Shaping a Nanobody to a Putative ArsR Family Regulator

The surface covered by this nanobody lies on a putative ArsR family transcriptional regulator from Pseudomonadota. It spans two helical stretches, a short strand and nearby loops, and mixes charged, polar and hydrophobic side chains. All structures and outcomes here are computed predictions, with no assay behind them.

Target, possibly one domain of the protein: MTVQLLGSIRQLFGEAGLDKLIDQRSVETRANYLAALKPMKGLKARLTKLAEIRSAEGYMAELQKDGRDWLLLENHCPICAAARTCQGFCRAELQLFAEIVGDEGVIVREEHVLAGARRCAYRITPAAK

Starting nanobody: QVQLQESGGGLVQAGGSLRLSCAASGTISRIYYDGWYRQAPGKEREFVATIYSSDLTSYADSVKGRFTISRDNAKNTVYLQMNSLKPEDTAVYYCAVIDAPDSDGYELYRYWGQGTQVTVSS

The two are predicted to dock like this:
């Protein structure tokens, strides 16, 4: 249903209309996430809270340590089919996560193909002090 | 590789106005949004305003109705019009852009300007 709806939006309103939808969703999501994260101090606390928020939204998120890096894993992607047909959703998600990390580190998106299942994974490398 | 230059800061009395500019130069791939942030002494950097590639805007609650973000794509410049300034608006103001060198969005690079001081006297 979600993929079919996004396809209809693209057909009726073009790529510009879909971009506007993604941006409007980003405004609302960003406001909610930043409000919830405001009392969290430090990178670990913010990433831990972010994983909680993402899990509540159905992403089955968890935070792991990998050497000096953090891995934010999303074991279920409720928008996975939409992400395949609209790269804008993937970019908007990474943009928000990059803002949450801020100047405390660098975030990149990884794909894990080894298990044959698709999940979203983000690697956060803390900034040197 | 993107370089950002802020300008337009200064000293202004409460109730006054300033217009900040952020000019981008260098190799610009795909800018997804531009934003303004500020940092007062002894405080963490906080969000002020952003404008998306679709021209949708978003503002922090503390500045809504007083600040307006806008963009001139021909000049690669983003503006922050600040009206009805309060002493609480005193801070170093930073612009930021997010550039994505690949179409799949696996990496995003966040660039910061060096900042411009805004001081609002009572």
């Amino acid at each position: 249903m979600t993929v079919q709806l996004l396809g209809s939006i693209r057909q009726l309103f073009g790529e510009a209309g879909l971009d506007k939808l993604i941006d409007q969703r980003s405004v609302e999501t960003r406001a909610n996430y930043l409000a919830a994260l405001k009392p969290m101090k430090g990178l670990k606390a913010r990433l831990t809270k972010l994983a909680e928020i993402r899990s509540a939204e159905g992403y089955m998120a968890e935070l792991q340590k990998d050497g000096r890096d953090w891995l934010l894993l999303e074991n279920h992607c409720p928008i996975c089919a939409a992400a395949r047909t609209c790269q804008g959703f993937c970019r908007a998600e990474l943009q928000l996560f990059a803002e949450i990390v801020g100047d405390e580190g660098v975030i990149v998106r990884e794909e894990h193909v080894l298990a044959g299942a698709r999940r979203c994974a983000y690697r956060i490398t803390p900034a040197a002090k | 590789q993107v370089q950002l230059q802020e300008s337009g800061g200064g000293l202004v009395q409460a109730g006054g106005s300033l217009r900040l500019s952020c000019a981008a130069s260098g190799t610009i791939s795909r800018i997804y949004y531009d934003g303004w942030y500020r940092q007062a002494p002894g405080k963490e950097r906080e969000f002020v305003a952003t404008i998306y590639s679709s021209d949708l805007t978003s503002y922090a609650d503390s500045v809504k109705g007083r600040f307006t973000i806008s963009r001139d794509n021909a000049k690669n410049t983003v503006y922050l019009q600040m009206n009805s300034l309060k002493p609480e608006d005193t801070a170093v103001y930073y612009c930021a852009v997010i550039d994505a060198p690949d179409s799949d969005g696996y990496e995003l690079y966040r660039y910061w300007g060096q900042g411009t001081q805004v001081t609002v006297s009572s």

Residues are numbered sequentially along each chain, without an antibody numbering scheme. Substitutions are always in the binder, and each design is compared with the baseline, the best design so far. The first baseline is the starting nanobody, which the model cannot place reliably on the target.

Design 1, Y33→W + Y52→N + S54→G, is expected to be a weaker binder. It enlarges an aromatic residue in CDR1 and shrinks two residues in CDR2. Neither it nor the baseline has a dependable pose, so contacts cannot explain the difference.

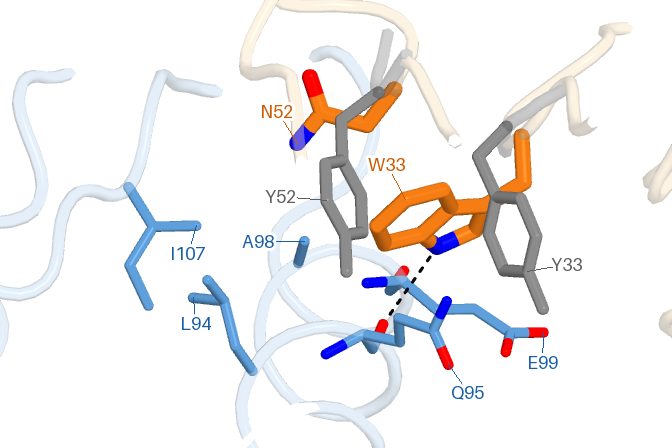
Y52→N and Y33→W near target L94, Q95, A98 and E99, with the old binder laid onto the new pose, old side chains gray, new ones orange and target residues blue. Each close-up shows one of several predicted models, with close polar atoms joined by dashes; the text counts only contacts that most of the models share.

Design 2 makes L56→I + S103→A + R110→W, and predicted affinity rises sharply. A defined pose emerges. In CDR2, I56 rests against the target's K20 and D23. In CDR3, W110 lies on the target's helical A98 and E99, while A103 only grazes its Q87. The broad tryptophan ring plausibly covers that helix better than a flexible arginine, although the three changes share the credit. All three enter the baseline.

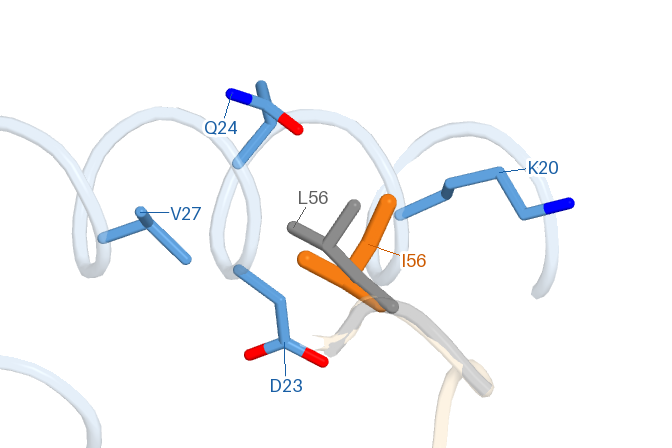
L56→I beside target K20, D23, Q24 and V27.

With Y52→H + S54→P + A103→G, design 3 is much less likely to bind, by the model. No reliable pose remains. In the baseline, the binder's Y52 lies across target D23, S26 and V27, and its S54 hydrogen-bonds to D23 while touching D19 and K20. Histidine offers a smaller ring, and proline has no hydrogen-bond donor, so CDR2 may lose its hold on this helix. Position 103 had little contact to lose.

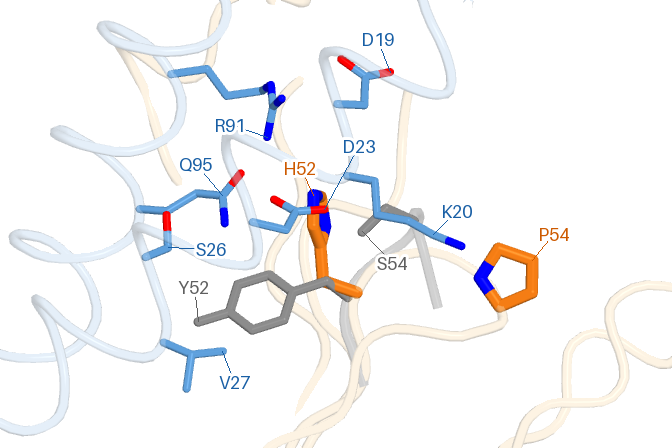
Y52→H and S54→P laid onto the earlier pose, near target D19, K20, D23, S26 and V27.

Design 4, T57→N + D104→F + W110→F, is far inferior by the score. Its placement is also uncertain. The binder's T57 had only brushed target V27, and its D104 had brushed Q87, R109 and H112. W110 made the firmest contact of the three, so its smaller replacement is a suspect, though a bulky ring at 104 could also disturb CDR3.

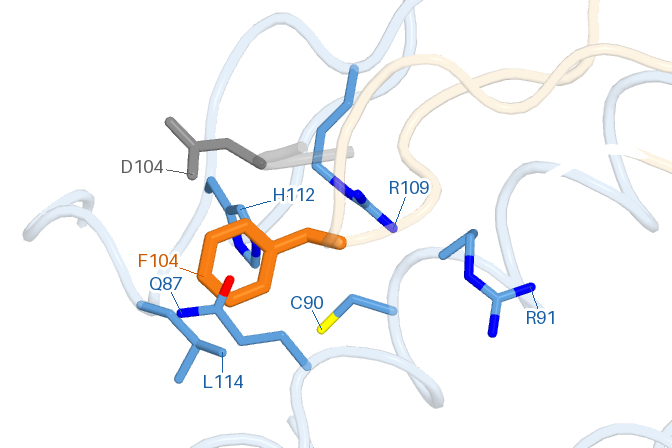
D104→F laid onto the earlier pose, near target Q87, R91, R109 and H112.

In design 5, Y32→D + Y106→S + W110→T, the modelled interaction gets weaker. In CDR1, D32 forms a salt bridge with target R91, where tyrosine had packed. In CDR3, S106 keeps the backbone hydrogen bond to target R109 but loses contact with H112, and T110 hardly reaches A98. The lost aromatic packing seems to outweigh both the salt bridge and new contacts from framework W112 to target G102 and D103.

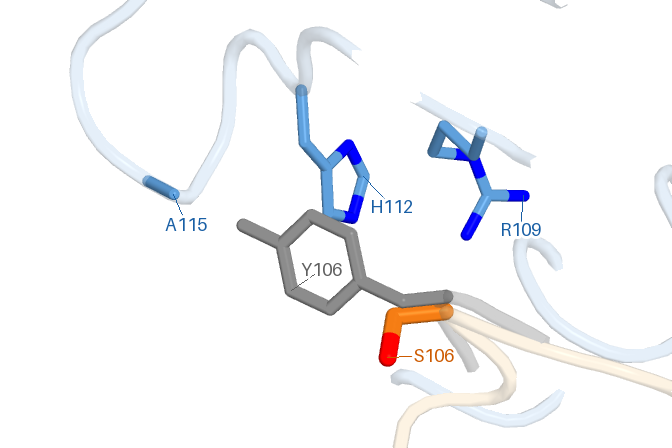
Y106→S beside target R109, H112 and A115.

Design 6 carries Y32→D + S54→Y + G105→K, and predicted affinity falls steeply. This time D32 makes a backbone hydrogen bond to target Q95 instead of the salt bridge. Y54 reaches target A16, D19 and K20 but gives up the bond to D23. The backbone hydrogen bonds from binder positions 105 and 106 to target R109 both vanish. Added framework contacts apparently cannot offset losses in both CDR2 and CDR3.

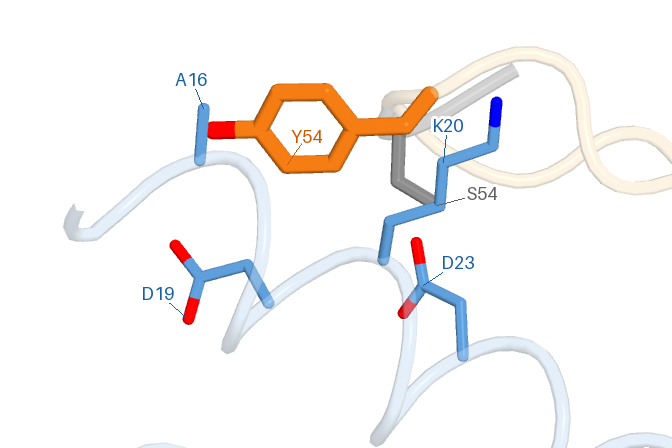
S54→Y beside target A16, D19, K20 and D23.

Design 7, Y32→D + Y52→I + I98→Q, is expected to be a much weaker binder. The model cannot settle on a pose. Three packing residues change at once: Y32 lay on target R91, Y52 on the D23 helix, and CDR3's I98 on target Q95. Their replacements are smaller or more polar, which may leave too little surface to seat the binder.

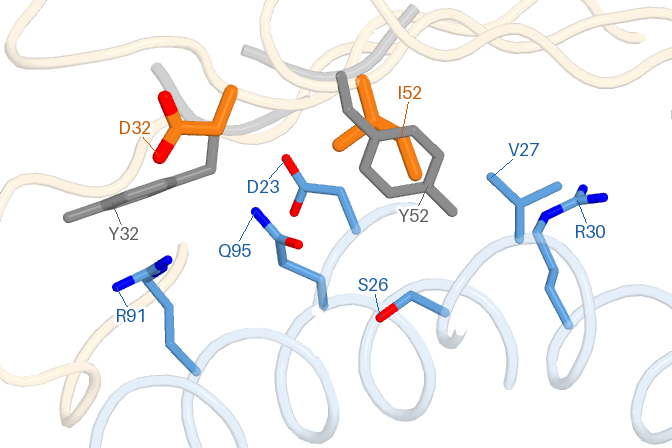
Y52→I and Y32→D near target D23, S26, V27, R91 and Q95.

For design 8, Y32→H + Y52→V + G105→S, the modelled interaction gets far weaker. Again the pose is unresolved. Valine probably cannot span the helical patch that Y52 covered. The design also changes the ring that lay on target R91 and the glycine whose backbone bonded to target R109, so the cause cannot be narrowed down.

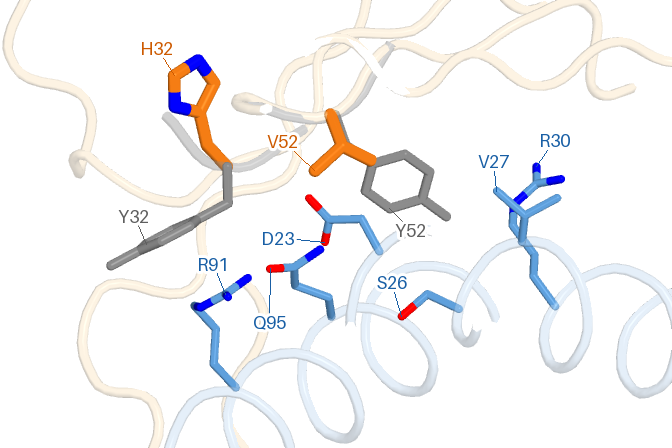
Y52→V and Y32→H laid onto the earlier pose, near target D23, S26, V27, R91 and Q95.

Design 9, Y32→F + Y106→T + L108→W, is inferior by the score. F32 stays on target R91 and adds a backbone hydrogen bond to Q95. In CDR3, W108 keeps leucine's contacts with target L94 and Q95 and extends to R91. However, binder positions 105 and 106 lose their backbone bonds to target R109, suggesting that extra helix coverage does not repay a looser hold on the strand.

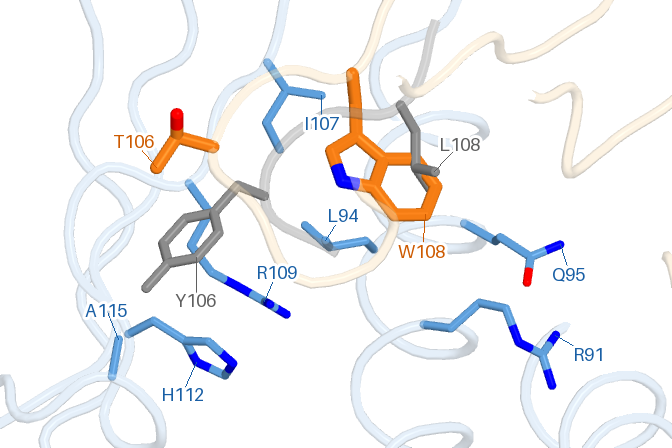
L108→W and Y106→T near target R91, L94, Q95, R109 and H112.

Design 10, Y33→R + Y106→N + E107→K, is more likely to bind, by the model. Y33 had only skimmed the target, whereas R33 packs on its Q95 and forms a salt bridge with E99, despite the like charge of nearby R30. N106 keeps the backbone bond to target R109 and adds packing and another hydrogen bond there. K107 lies against target V108, where glutamate had merely grazed L94. Better polar pairing with both helix and strand is a plausible reason, and all three substitutions join the baseline.

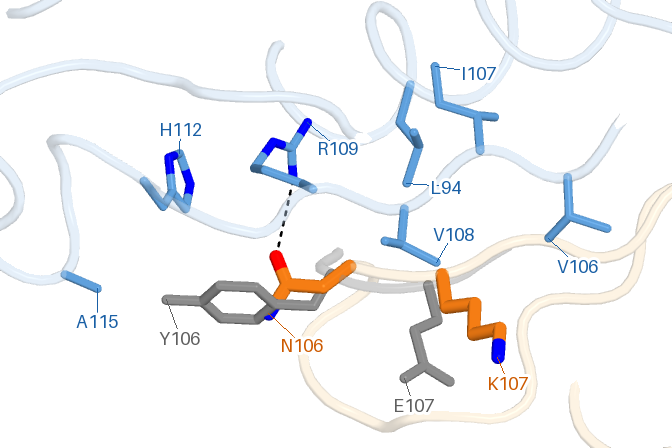
Y106→N and E107→K near target L94, V106, V108, R109 and H112.

Design 11 introduces Y32→N + Y109→K + W110→R, and predicted affinity falls sharply. No trustworthy pose is found. In the baseline, Y32 hydrogen-bonds to target D23 and packs on R91 and Q95, while the binder's Y109 has no lasting contact. Restoring arginine at 110 removes the ring from target A98 and E99, a loss that the prospect of pairing with glutamate does not appear to repair.

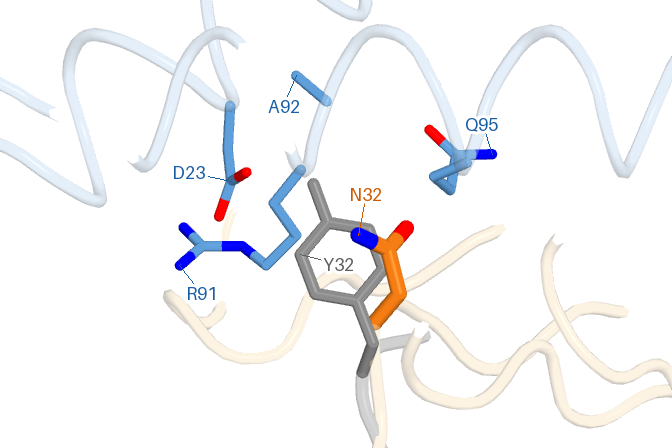
Y32→N laid onto the earlier pose, near target D23, R91, A92 and Q95.

Design 12, Y52→T + N106→Q + L108→Y, is much less likely to bind, by the model. T52 hydrogen-bonds to target D23 but no longer covers S26 or V27, although binder I56 now reaches V27. Q106, one methylene longer than asparagine, loses its hold on target R109. Y108 touches the same target residues as leucine, L94, Q95 and A98, so the other two changes are the likelier causes.

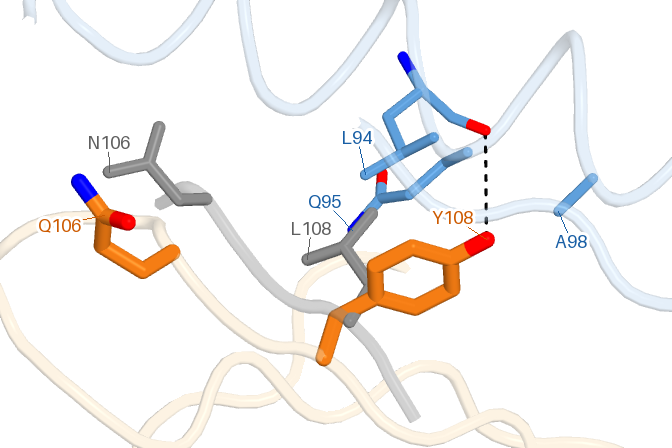
L108→Y and N106→Q near target L94, Q95 and A98, with the old binder laid onto the new pose.

With Y52→L + T57→Y + W110→E, design 13 is expected to be a far weaker binder. L52 retains only target D23, and neither Y57 nor E110 finds a stable partner. Glutamate at 110 may be repelled by target E99. The binder shifts, breaking the bonds from its R33 and Y37 to E99 and the salt bridge from its E44 to target K41.

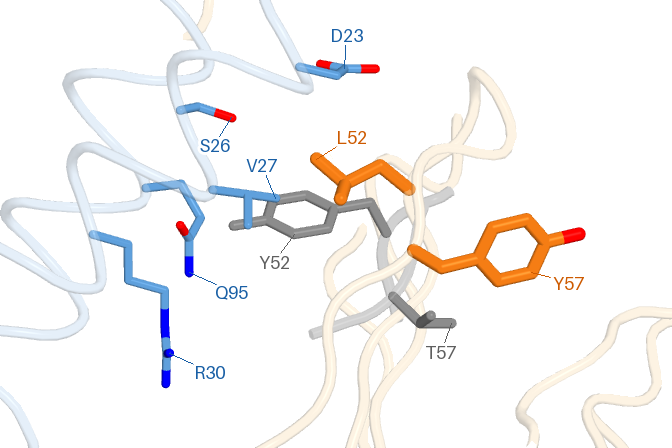
Y52→L and T57→Y near target D23, S26, V27 and R30.

Design 14, S54→G + G105→A + L108→K, is greatly inferior by the score. G54 holds target D23 only through the backbone, and A105 remains peripheral. K108 leaves the patch formed by target L94, Q95 and A98, which probably suits a charged side chain poorly. The pose moves, bringing binder I31 and A100 against that helix but costing Y32 its packing on target R91 and N106 a hydrogen bond to target R109.

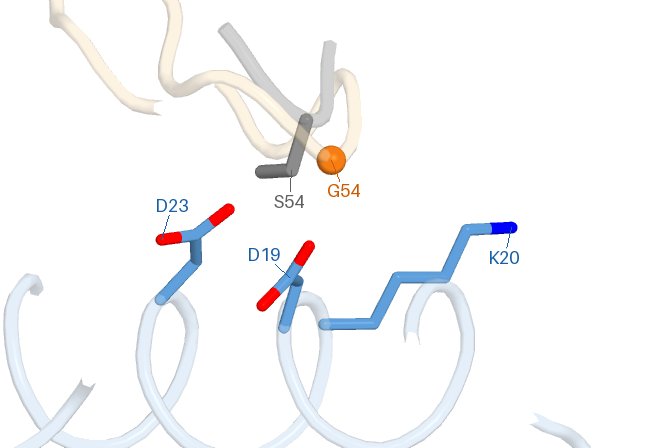
S54→G beside target D19, K20 and D23.

In design 15, Y32→N + P101→I + Y109→K, the modelled interaction gets stronger. The new side chains do little to explain this: N32 only brushes target Q95, I101 just reaches target V106, and K109 has no persistent contact. The gains lie elsewhere. Binder S54 adds a backbone bond to target D23, K107 packs on target V106, and L108 pairs its backbone with target I107. Removing proline may let CDR3 settle along the strand. Design 11 shares two of these substitutions, so the contrast points to keeping W110, gaining I101, or both. All three changes are kept.

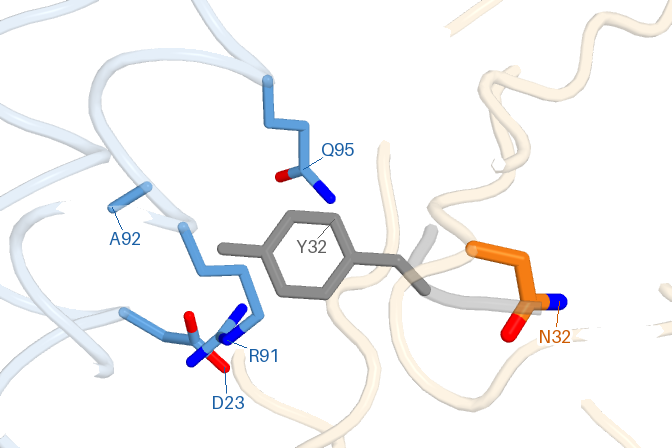
Y32→N beside target D23, R91, A92 and Q95.

Design 15 is the best overall. It carries the substitutions of designs 2, 10 and 15 and is predicted to bind far better than the starting nanobody, although confidence in its interface is only moderate.

Final nanobody: QVQLQESGGGLVQAGGSLRLSCAASGTISRINRDGWYRQAPGKEREFVATIYSSDITSYADSVKGRFTISRDNAKNTVYLQMNSLKPEDTAVYYCAVIDAIDADGNKLKWYWGQGTQVTVSS

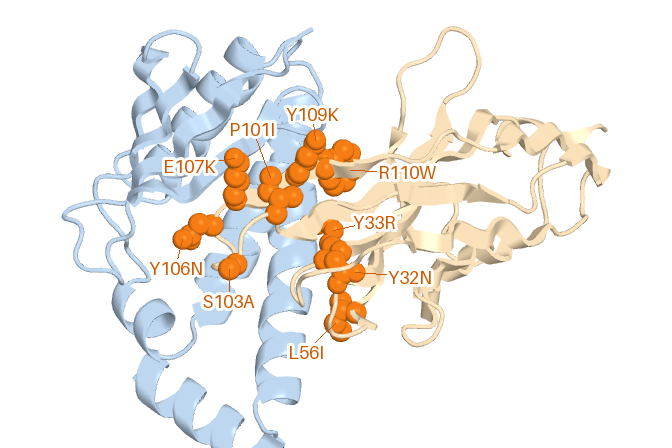
The whole final complex, with the target pale blue, the binder pale orange and side chains that differ from the start as orange spheres.

The predictions favor a binder that holds three parts of this target, with the caution that no substitution was tested alone. On the helix from D19 to V27, they favor tyrosine at binder position 52, a small hydrogen-bonding serine at 54 for target D23, and isoleucine at 56. On the helix from R91 to E99, they favor arginine at binder position 33 to pair with E99, hydrophobic residues at 31, 98 and 108, and tryptophan at 110, which in the final pose covers target E99 and G102. Along the strand from V106 to R109, they favor backbone pairing from binder positions 106 and 108, with asparagine at 106 and lysine at 107. Framework residues Y37, E44, F47 and W112 complete the contact surface.

Binder position 32 can do without its ring in at least one setting. What the predictions discourage is replacing binder Y52, S54 or W110, adding a side chain at G105, putting a charge at 108, or trading backbone bonds with the target strand for extra bulk elsewhere.